The target was anthranilate synthase from Thermoprotei.

Target sequence: MADITVIIDNYDSFVYNIAQYVGELDSRPLVFRNDEVSIKALERIRPDRIIISPGPGTPLNPRDIGISKDVILHFKGKVPILGVCMGHQTIGVAFGARIRRARTIKHGKTSVIRIIKTSPIFSGIPSEIEGMRYHSLVIDNPPPELEVTAVSTDDDEIMAIQHVEHPIFGVQFHPESIGTPMGKKILKNFLNLY

Starting binder sequence: MKLRIDIKNLLKIAWYVWERDEEFKEKAEKARRLYEKIKNEEETYREVEARLEGDKLIVDYDGLEIELDKEDVEVLERKVSSQ

Predicted starting complex, target first:
């Protein structure tokens, strides 16, 4: 059996686009909504990687993220984890970051994203890329366990993070969007981490 | 004992758990086929027979014995709305 990427779906209208890219990149996507699977079931499935999807609402509301925070904490150090948009924010919250409103609300708009720190998911990626954004919230005050790896050049917001010890990555922009031309390469870099 | 659980979700979990192991290929395929029959139904909660074997709960559905932890049951059982 080829490797397996579990996607925790936070009721994202476009989770299929993430799953489609995962499949195109030779991993089998297994999608579970954030309230349709237990940690124990995920342990028995033995995913090679986990992606936490975008979603409506806020990572501060347990109903909006379901099992997502528990998945991040339970699988820390066990498999690579990528969070997208609200999934990225949920990683922030899981390790003690705060959430605030963004300086500029972005709904279907791109920014130039500047990569400011080396990260495996940005291997072979130019230092500035276009990134599609759909959010009104951002990570604020990340704890020492989380490094900021990219920022937006127009409104100076955190656009990517990584855990200092474990292969846990977050991106605020949408790599699954056609508005993020390098997005599939970023997903490929993440999927190649084991 | 009897449980009222979401059979669509039960079959989805069983399919993916068994598909991981070659040993359970036939069970995975049966779970997949049963899931495909009901995946588009509006109401997928069913009453099923369950028994305890050690620390595991065994649900019997259409000839499949599906092993669950109590944590899985909490996800699968219909919660009563209090409104």
């Amino acid at each position: 059996m080829a490797d397996i990427t579990v996607i925790i779906d936070n009721y994202d209208s476009f989770v299929y686009n993430i799953a489609q890219y995962v499949g195109e990149l030779d991993s089998r996507p297994l999608v579970f909504r954030n309230d349709e699977v237990s940690i124990k079931a995920l342990e028995r499935i033995r995913p090679d990687r986990i992606i936490i999807s975008p979603g409506p609402g806020t990572p501060l509301n347990p109903r909006d993220i379901g099992i997502s925070k528990d998945v991040i904490l339970h699988f820390k150090g066990k498999v690579p984890i990528l969070g997208v948009c609200m999934g990225h924010q949920t990683i922030g919250v899981a390790f003690g970051a705060r959430i605030r409103r963004a300086r500029t609300i972005k709904h279907g708009k791109t920014s130039v994203i500047r990569i400011i720190k080396t990260s495996p998911i940005f291997s072979g990626i130019p230092s500035e890329i276009e990134g599609m954004r759909y959010h009104s919230l951002v990570i604020d005050n990340p704890p020492p366990e989380l490094e900021v790896t990219a920022v937006s050049t127009d409104d100076d917001e955190i656009m990517a993070i990584q855990h200092v010890e474990h292969p846990i990555f977050g991106v605020q922009f949408h790599p699954e969007s056609i508005g993020t031309p390098m997005g599939k390469k970023i997903l490929k870099n993440f999927l190649n981490l084991y | 004992m009897k449980l009222r659980i979401d059979i669509k979700n039960l079959l989805k979990i069983a399919w993916y758990v068994w598909e991981r192991d070659e040993e359970f290929k036939e069970k995975a395929e049966k779970a997949r086929r049963l899931y495909e029959k009901i995946k588009n139904e509006e109401e997928t909660y069913r009453e099923v027979e369950a028994r305890l074997e050690g620390d595991k709960l065994i649900v019997d559905y259409d000839g499949l014995e599906i092993e669950l932890d109590k944590e899985d049951v909490e996800v699968l059982e219909r919660k009563v709305s209090s409104q």

Every structure and every effect on binding described here was predicted by computation, and none was measured.

Round 1 changed V to A at position 75, in the binder's third helix, where the valine had rested against target E36, V37 and S38. Predicted binding was improved, and the substitution was kept. The alanine still touched E36 and V37, and binder K79 newly reached target D35, although binder N9 and E71 lost some packing. A smaller side chain may have let the helix settle more comfortably against this target loop.

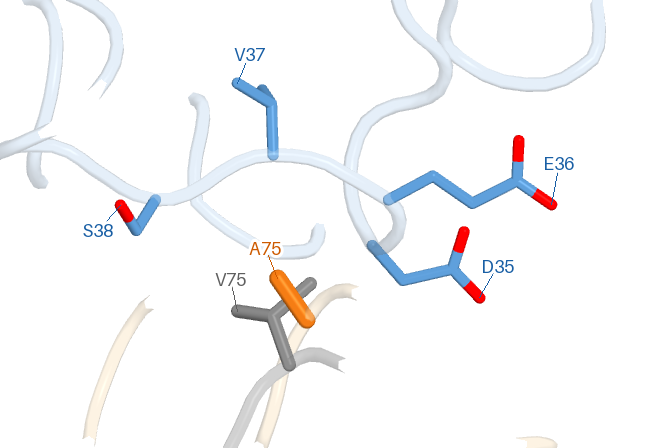
V to A at position 75 beside target D35, E36, V37 and S38, with the old side chain in gray, the new one in orange and target residues in blue. The close-ups each come from a single predicted structure, whose polar contacts are dashed; the text follows the consensus of the predictions, so the two can differ.

Round 2 combined D to E at position 21, T to G at position 44 and A to V at position 75. The first two, both in binder loops, had no stable target contact at this stage, while A75 touched target E36 and V37. Predicted affinity decreased sharply, and the variant was discarded. No reliable complex emerged. Valine had been accommodated in the starting design, so its return alone seemed an incomplete explanation.

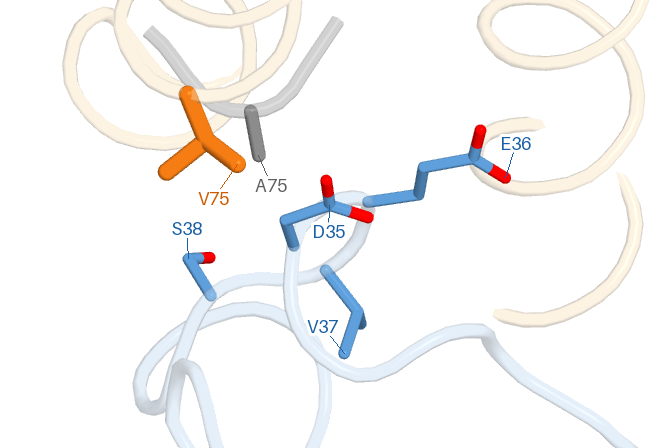
A to V at position 75, with target D35, E36, V37 and S38.

Round 3 altered the first helix: V to F at position 17, E to D at position 19 and R to K at position 20. V17 had packed against target R44 and I45, and E19 had paired with target R28. R20 had formed a salt bridge with target D48 and hydrogen bonds to the backbone of A2, I45 and R46. The set was predicted to weaken binding greatly and was dropped. The binder's placement became uncertain, perhaps through crowding by phenylalanine, the shorter reach of aspartate, or lysine's more limited hydrogen bonding.

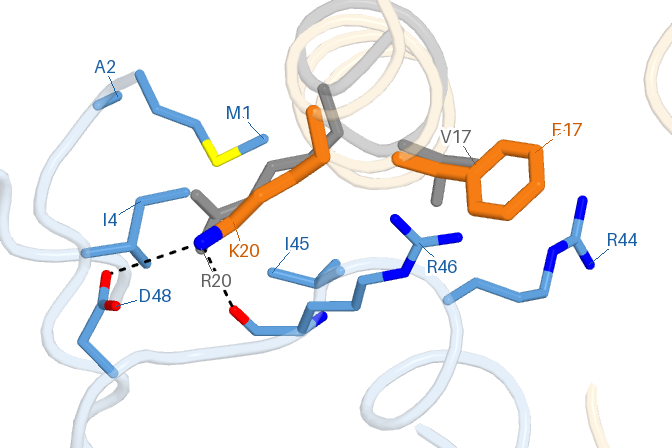
R to K at position 20 and V to F at position 17, with target residues including R44, I45, R46 and D48.

Round 4 introduced K to R at position 12 and Q to K at position 83. K12, in the first helix, had touched target L30 and F32 and hydrogen-bonded to the V31 backbone; the terminal Q83 had no lasting contact. The pair gave a predicted gain and was carried forward. R12 retained the V31 bond and F32 packing, binder Y16 gained F32 while losing other contacts, and K83 had no steady partner in this model. Arginine's flat, hydrogen-bonding tip may suit a strand edge beside an aromatic ring, but neither substitution was tested alone.

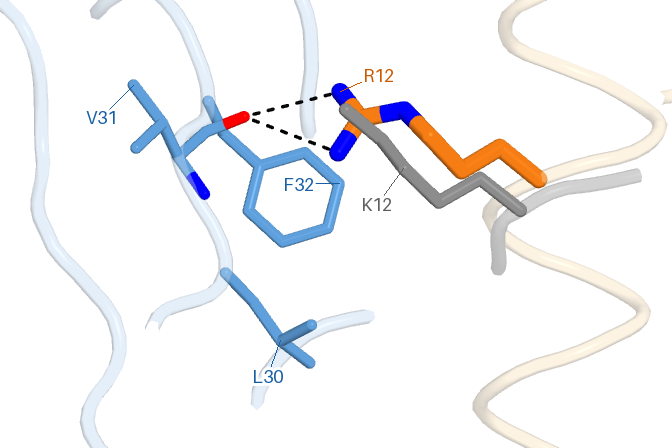
K to R at position 12, with target L30, V31 and F32.

Round 5 changed D to Y at position 69, a binder loop residue that had only grazed target K40. Predicted affinity increased, making this the best design so far. The tyrosine packed against K40, binder E71 gained packing on target S38 and K40, and binder D72 formed a salt bridge with target R44. The ring probably offered the lysine's hydrocarbon stem a broader surface than aspartate could.

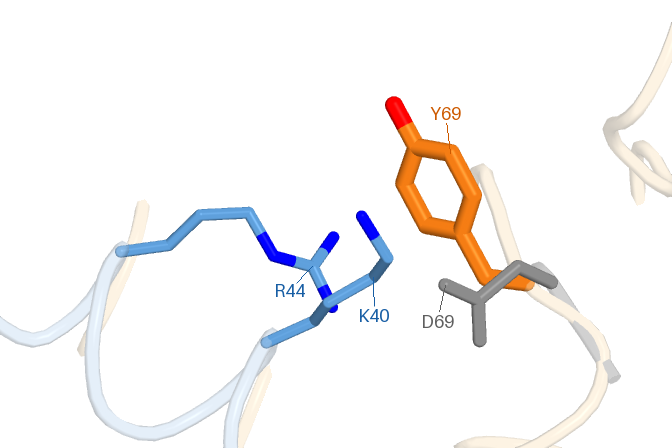
D to Y at position 69, with target K40 and R44.

Round 6 paired W to R at position 15 with K to N at position 83. W15, in the first helix, had brushed target R28. K83 by now lay against target Y11, with a salt bridge to D35 and hydrogen bonds to N34 and the R63 backbone. Predicted binding was reduced, and neither substitution was kept. R15 placed a positive charge near R28, and N83 merely skimmed R63, so repulsion and lost terminal contacts were both plausible causes.

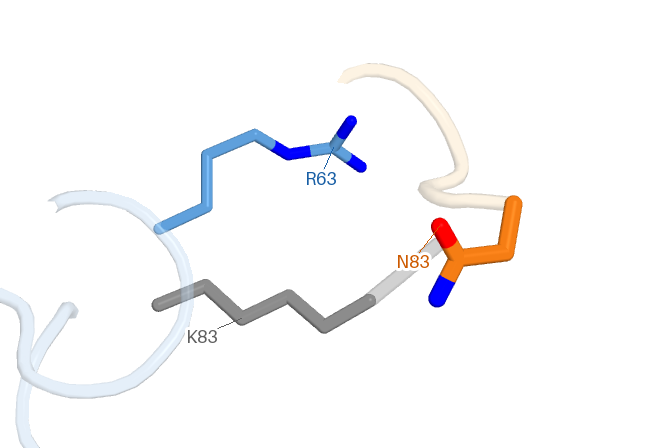
K to N at position 83, with target R63 and the old binder superimposed on the new pose.

Round 7 made E to D at position 67 and E to Y at position 71. E67, in the fourth strand, had lightly touched target R44, while E71, in the third helix, had packed against target S38 and K40. A large predicted loss followed, and the pair was rejected. No dependable pose was obtained; shortening one acid and replacing the other with a bulky ring may have spoiled the fit to this positively charged patch.

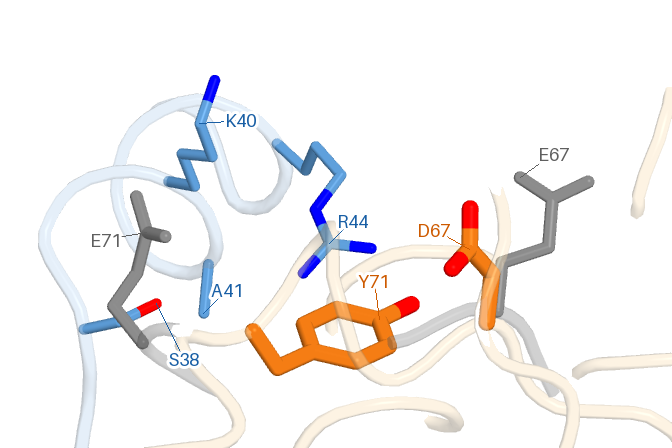
E to Y at position 71 and E to D at position 67, overlaid on the earlier pose with target S38, K40, A41 and R44.

Round 8 brought together E to Q at position 41, D to E at position 60 and L to F at position 68. None of these binder loop and strand residues had steadily touched the target. Predicted affinity decreased steeply, leaving the best design so far in place. F68 grazed target R44, binder A75 lost target E36, and binder K79 traded its bond to the D35 backbone for a salt bridge with E36. These modest shifts did not explain the size of the effect.

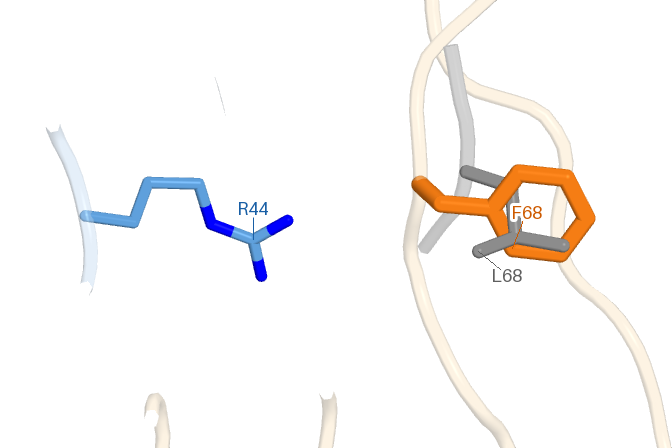
L to F at position 68, with target R44.

Round 9 changed R to K at position 46, in the binder's second strand, which made no regular contact with the target. Predicted binding was essentially unchanged, and the arginine stayed. The lysine also found no partner, as expected for a charge-preserving exchange outside the interface.

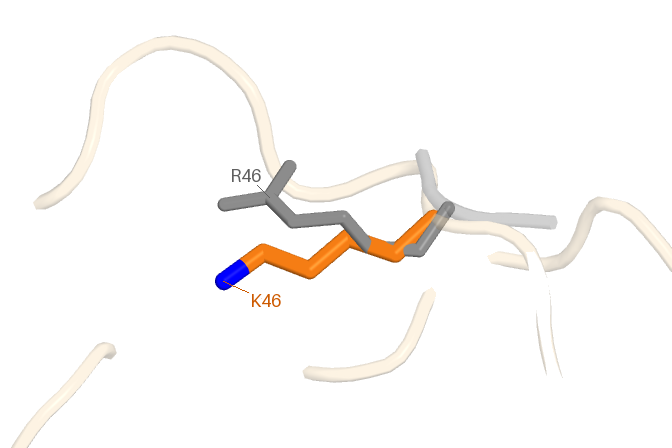
R to K at position 46, with no target residue near enough to be drawn.

Round 10 combined R to Q at position 12, D to S at position 21 and K to F at position 79. R12 had engaged target V31 and F32, D21 now paired with target R46, and K79 had hydrogen-bonded to the target D35 backbone. Together they were predicted to weaken binding severely and were set aside. The complex could not be modelled with confidence. Each substitution removed a charged side chain involved in a polar contact, so any could have contributed.

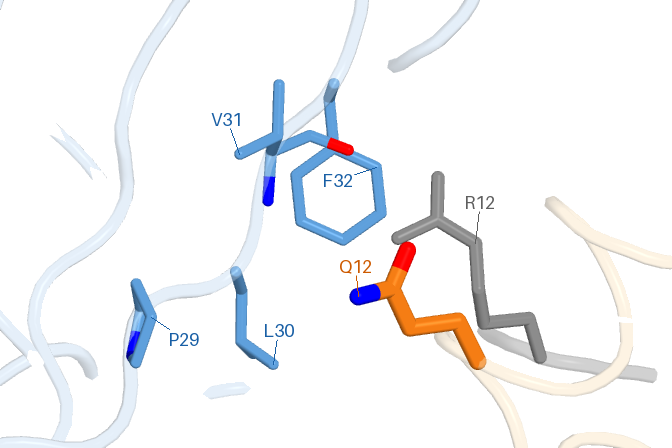
R to Q at position 12, with target P29, L30, V31 and F32.

Round 11 introduced N to D at position 9, Y to Q at position 69 and D to Q at position 72. N9 had hydrogen-bonded to the target E36 backbone, Y69 had packed against K40, and D72 had engaged S38 and R44. Predicted binding was greatly reduced, and the variant was abandoned. It had no well-defined pose. Aspartate lacks asparagine's side-chain donor and could repel E36, while the glutamines removed a ring and a charge, all possible contributors.

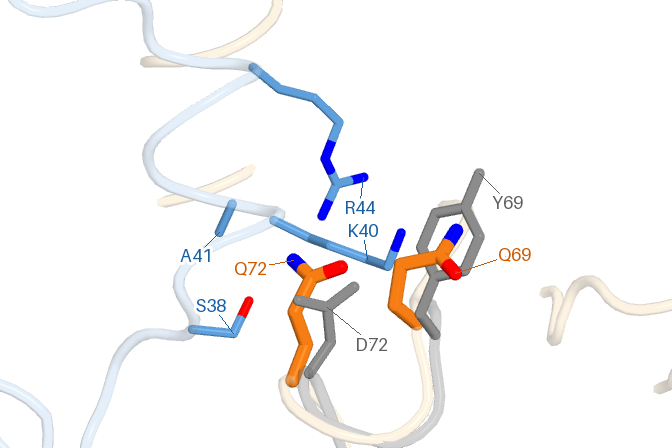
D to Q at position 72 and Y to Q at position 69, overlaid on the earlier pose with target S38, K40, A41 and R44.

Round 12 joined W to R at position 15 with I to L at position 66. W15 had sat just within reach of target R28, and I66, in the fourth strand, had no stable target contact. The result was a predicted loss, so both were dropped. R15 again approached R28, and neighboring packing rearranged, with binder Y16 losing target F32. The parallel with round 6 suggested charge repulsion, although R15 was never tested alone.

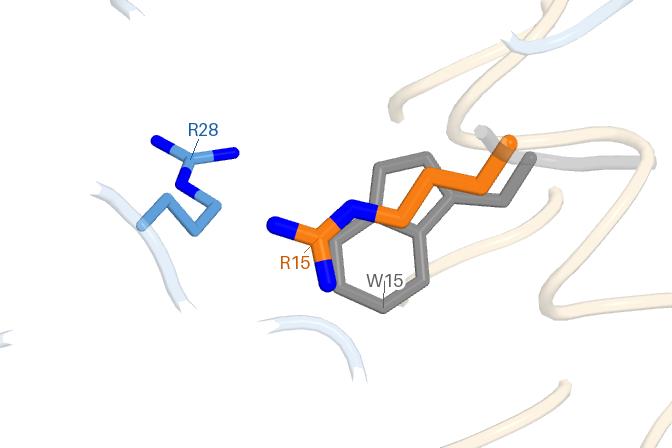
W to R at position 15, with target R28.

Round 13 made K to L at position 39, L to F at position 68 and E to K at position 77, in the binder's second helix, fourth strand and a loop, respectively. None had been in steady contact with the target. The combination was predicted to strengthen binding and became the best design so far. Of the new residues, only F68 brushed the target, at R44. Binder R20 gained a salt bridge with target D48, while binder E71 lost its packing and D72 its salt bridge. The contacts offered no clear explanation, and F68 had fared very differently with other partners in round 8.

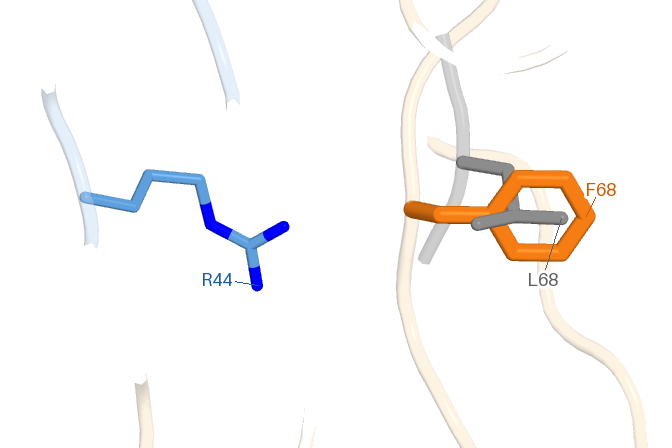
L to F at position 68, with target R44.

Round 14 changed R to G at position 12, where the arginine had bonded to the target V31 backbone and lain against F32. Predicted affinity decreased drastically, and arginine was retained. No convincing pose remained. Glycine has no side chain to make these contacts and may also have destabilized the helix.

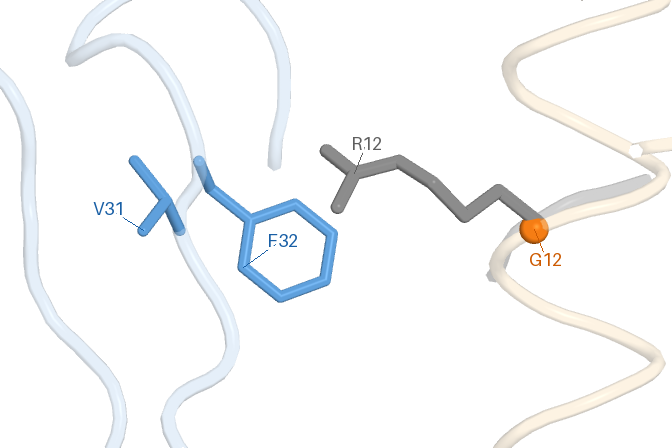
R to G at position 12, overlaid on the earlier pose with target V31 and F32.

Round 15 paired V to D at position 17 with A to S at position 75. V17 had packed against target R44 and I45, and A75 against E36 and V37. The pair produced a large predicted loss and was not adopted. The docking was unreliable. Burying a charge against I45 seemed the likelier problem, but the added hydroxyl at 75 could also have been costly.

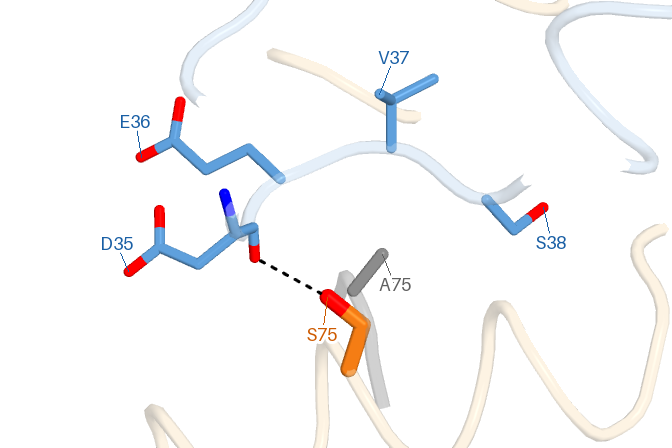
A to S at position 75, with target D35, E36, V37 and S38.

Round 16 combined A to Q at position 75 with K to M at position 79. A75 had touched target E36 and V37, and K79 had packed against D35 and bonded to its backbone. Predicted binding was much reduced, and the variant was rejected. Q75 contacted V37 and S38 instead, M79 had no lasting partner, and binder I13 and R20 lost target F32 and D48, respectively. Extra bulk and a missing hydrogen-bond donor may have shifted the binder.

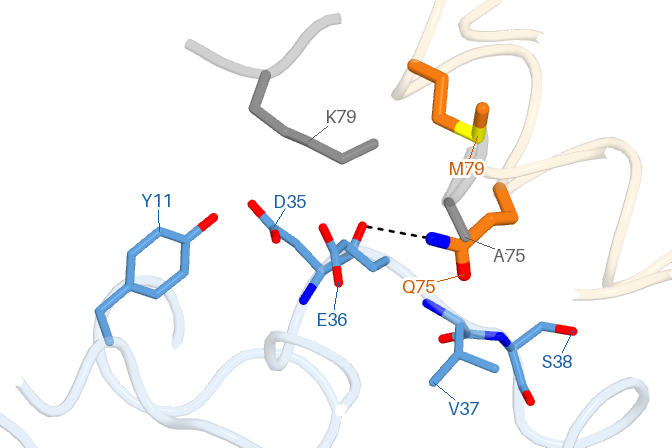
A to Q at position 75 and K to M at position 79, with target Y11, D35, E36, V37 and S38.

The best design overall came from round 13 and carried the substitutions of rounds 1, 4, 5 and 13. Its predicted binding was greatly improved over the start, and its interface was modelled with confidence.

Final binder sequence: MKLRIDIKNLLRIAWYVWERDEEFKEKAEKARRLYEKILNEEETYREVEARLEGDKLIVDYDGLEIEFYKEDVEALKRKVSSK

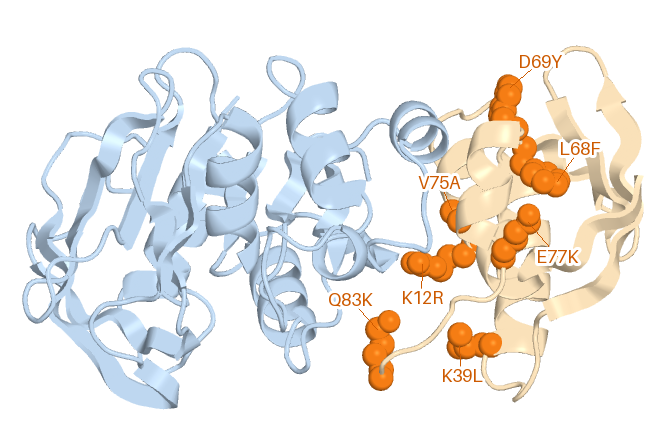
The whole final complex, with the target in pale blue, the binder in pale orange and side chains that differ from the start as orange spheres.

The predictions favored a first helix with a long hydrogen-bond donor at 12, reaching the target V31 backbone beside F32, and nonpolar or aromatic side chains at 13, 16 and 17 covering target L30, F32 and I45. Around this patch, binder E19, R20 and D21 complemented the charges of target R28, D48 and R46. Elsewhere they favored an aromatic ring at 69 against target K40 and R44, and a small alanine at 75 against E36 and V37. Binder N9, D72 and K79 supplied hydrogen bonds to the target loop from D35 to S38.

Single substitutions gave the firmest support, for Y69, A75 and against glycine at 12. Combined substitutions argued more tentatively against a positive charge at 15, a bulky or charged residue at 17, a large side chain at 75, and removal of the polar contacts surrounding the nonpolar patch.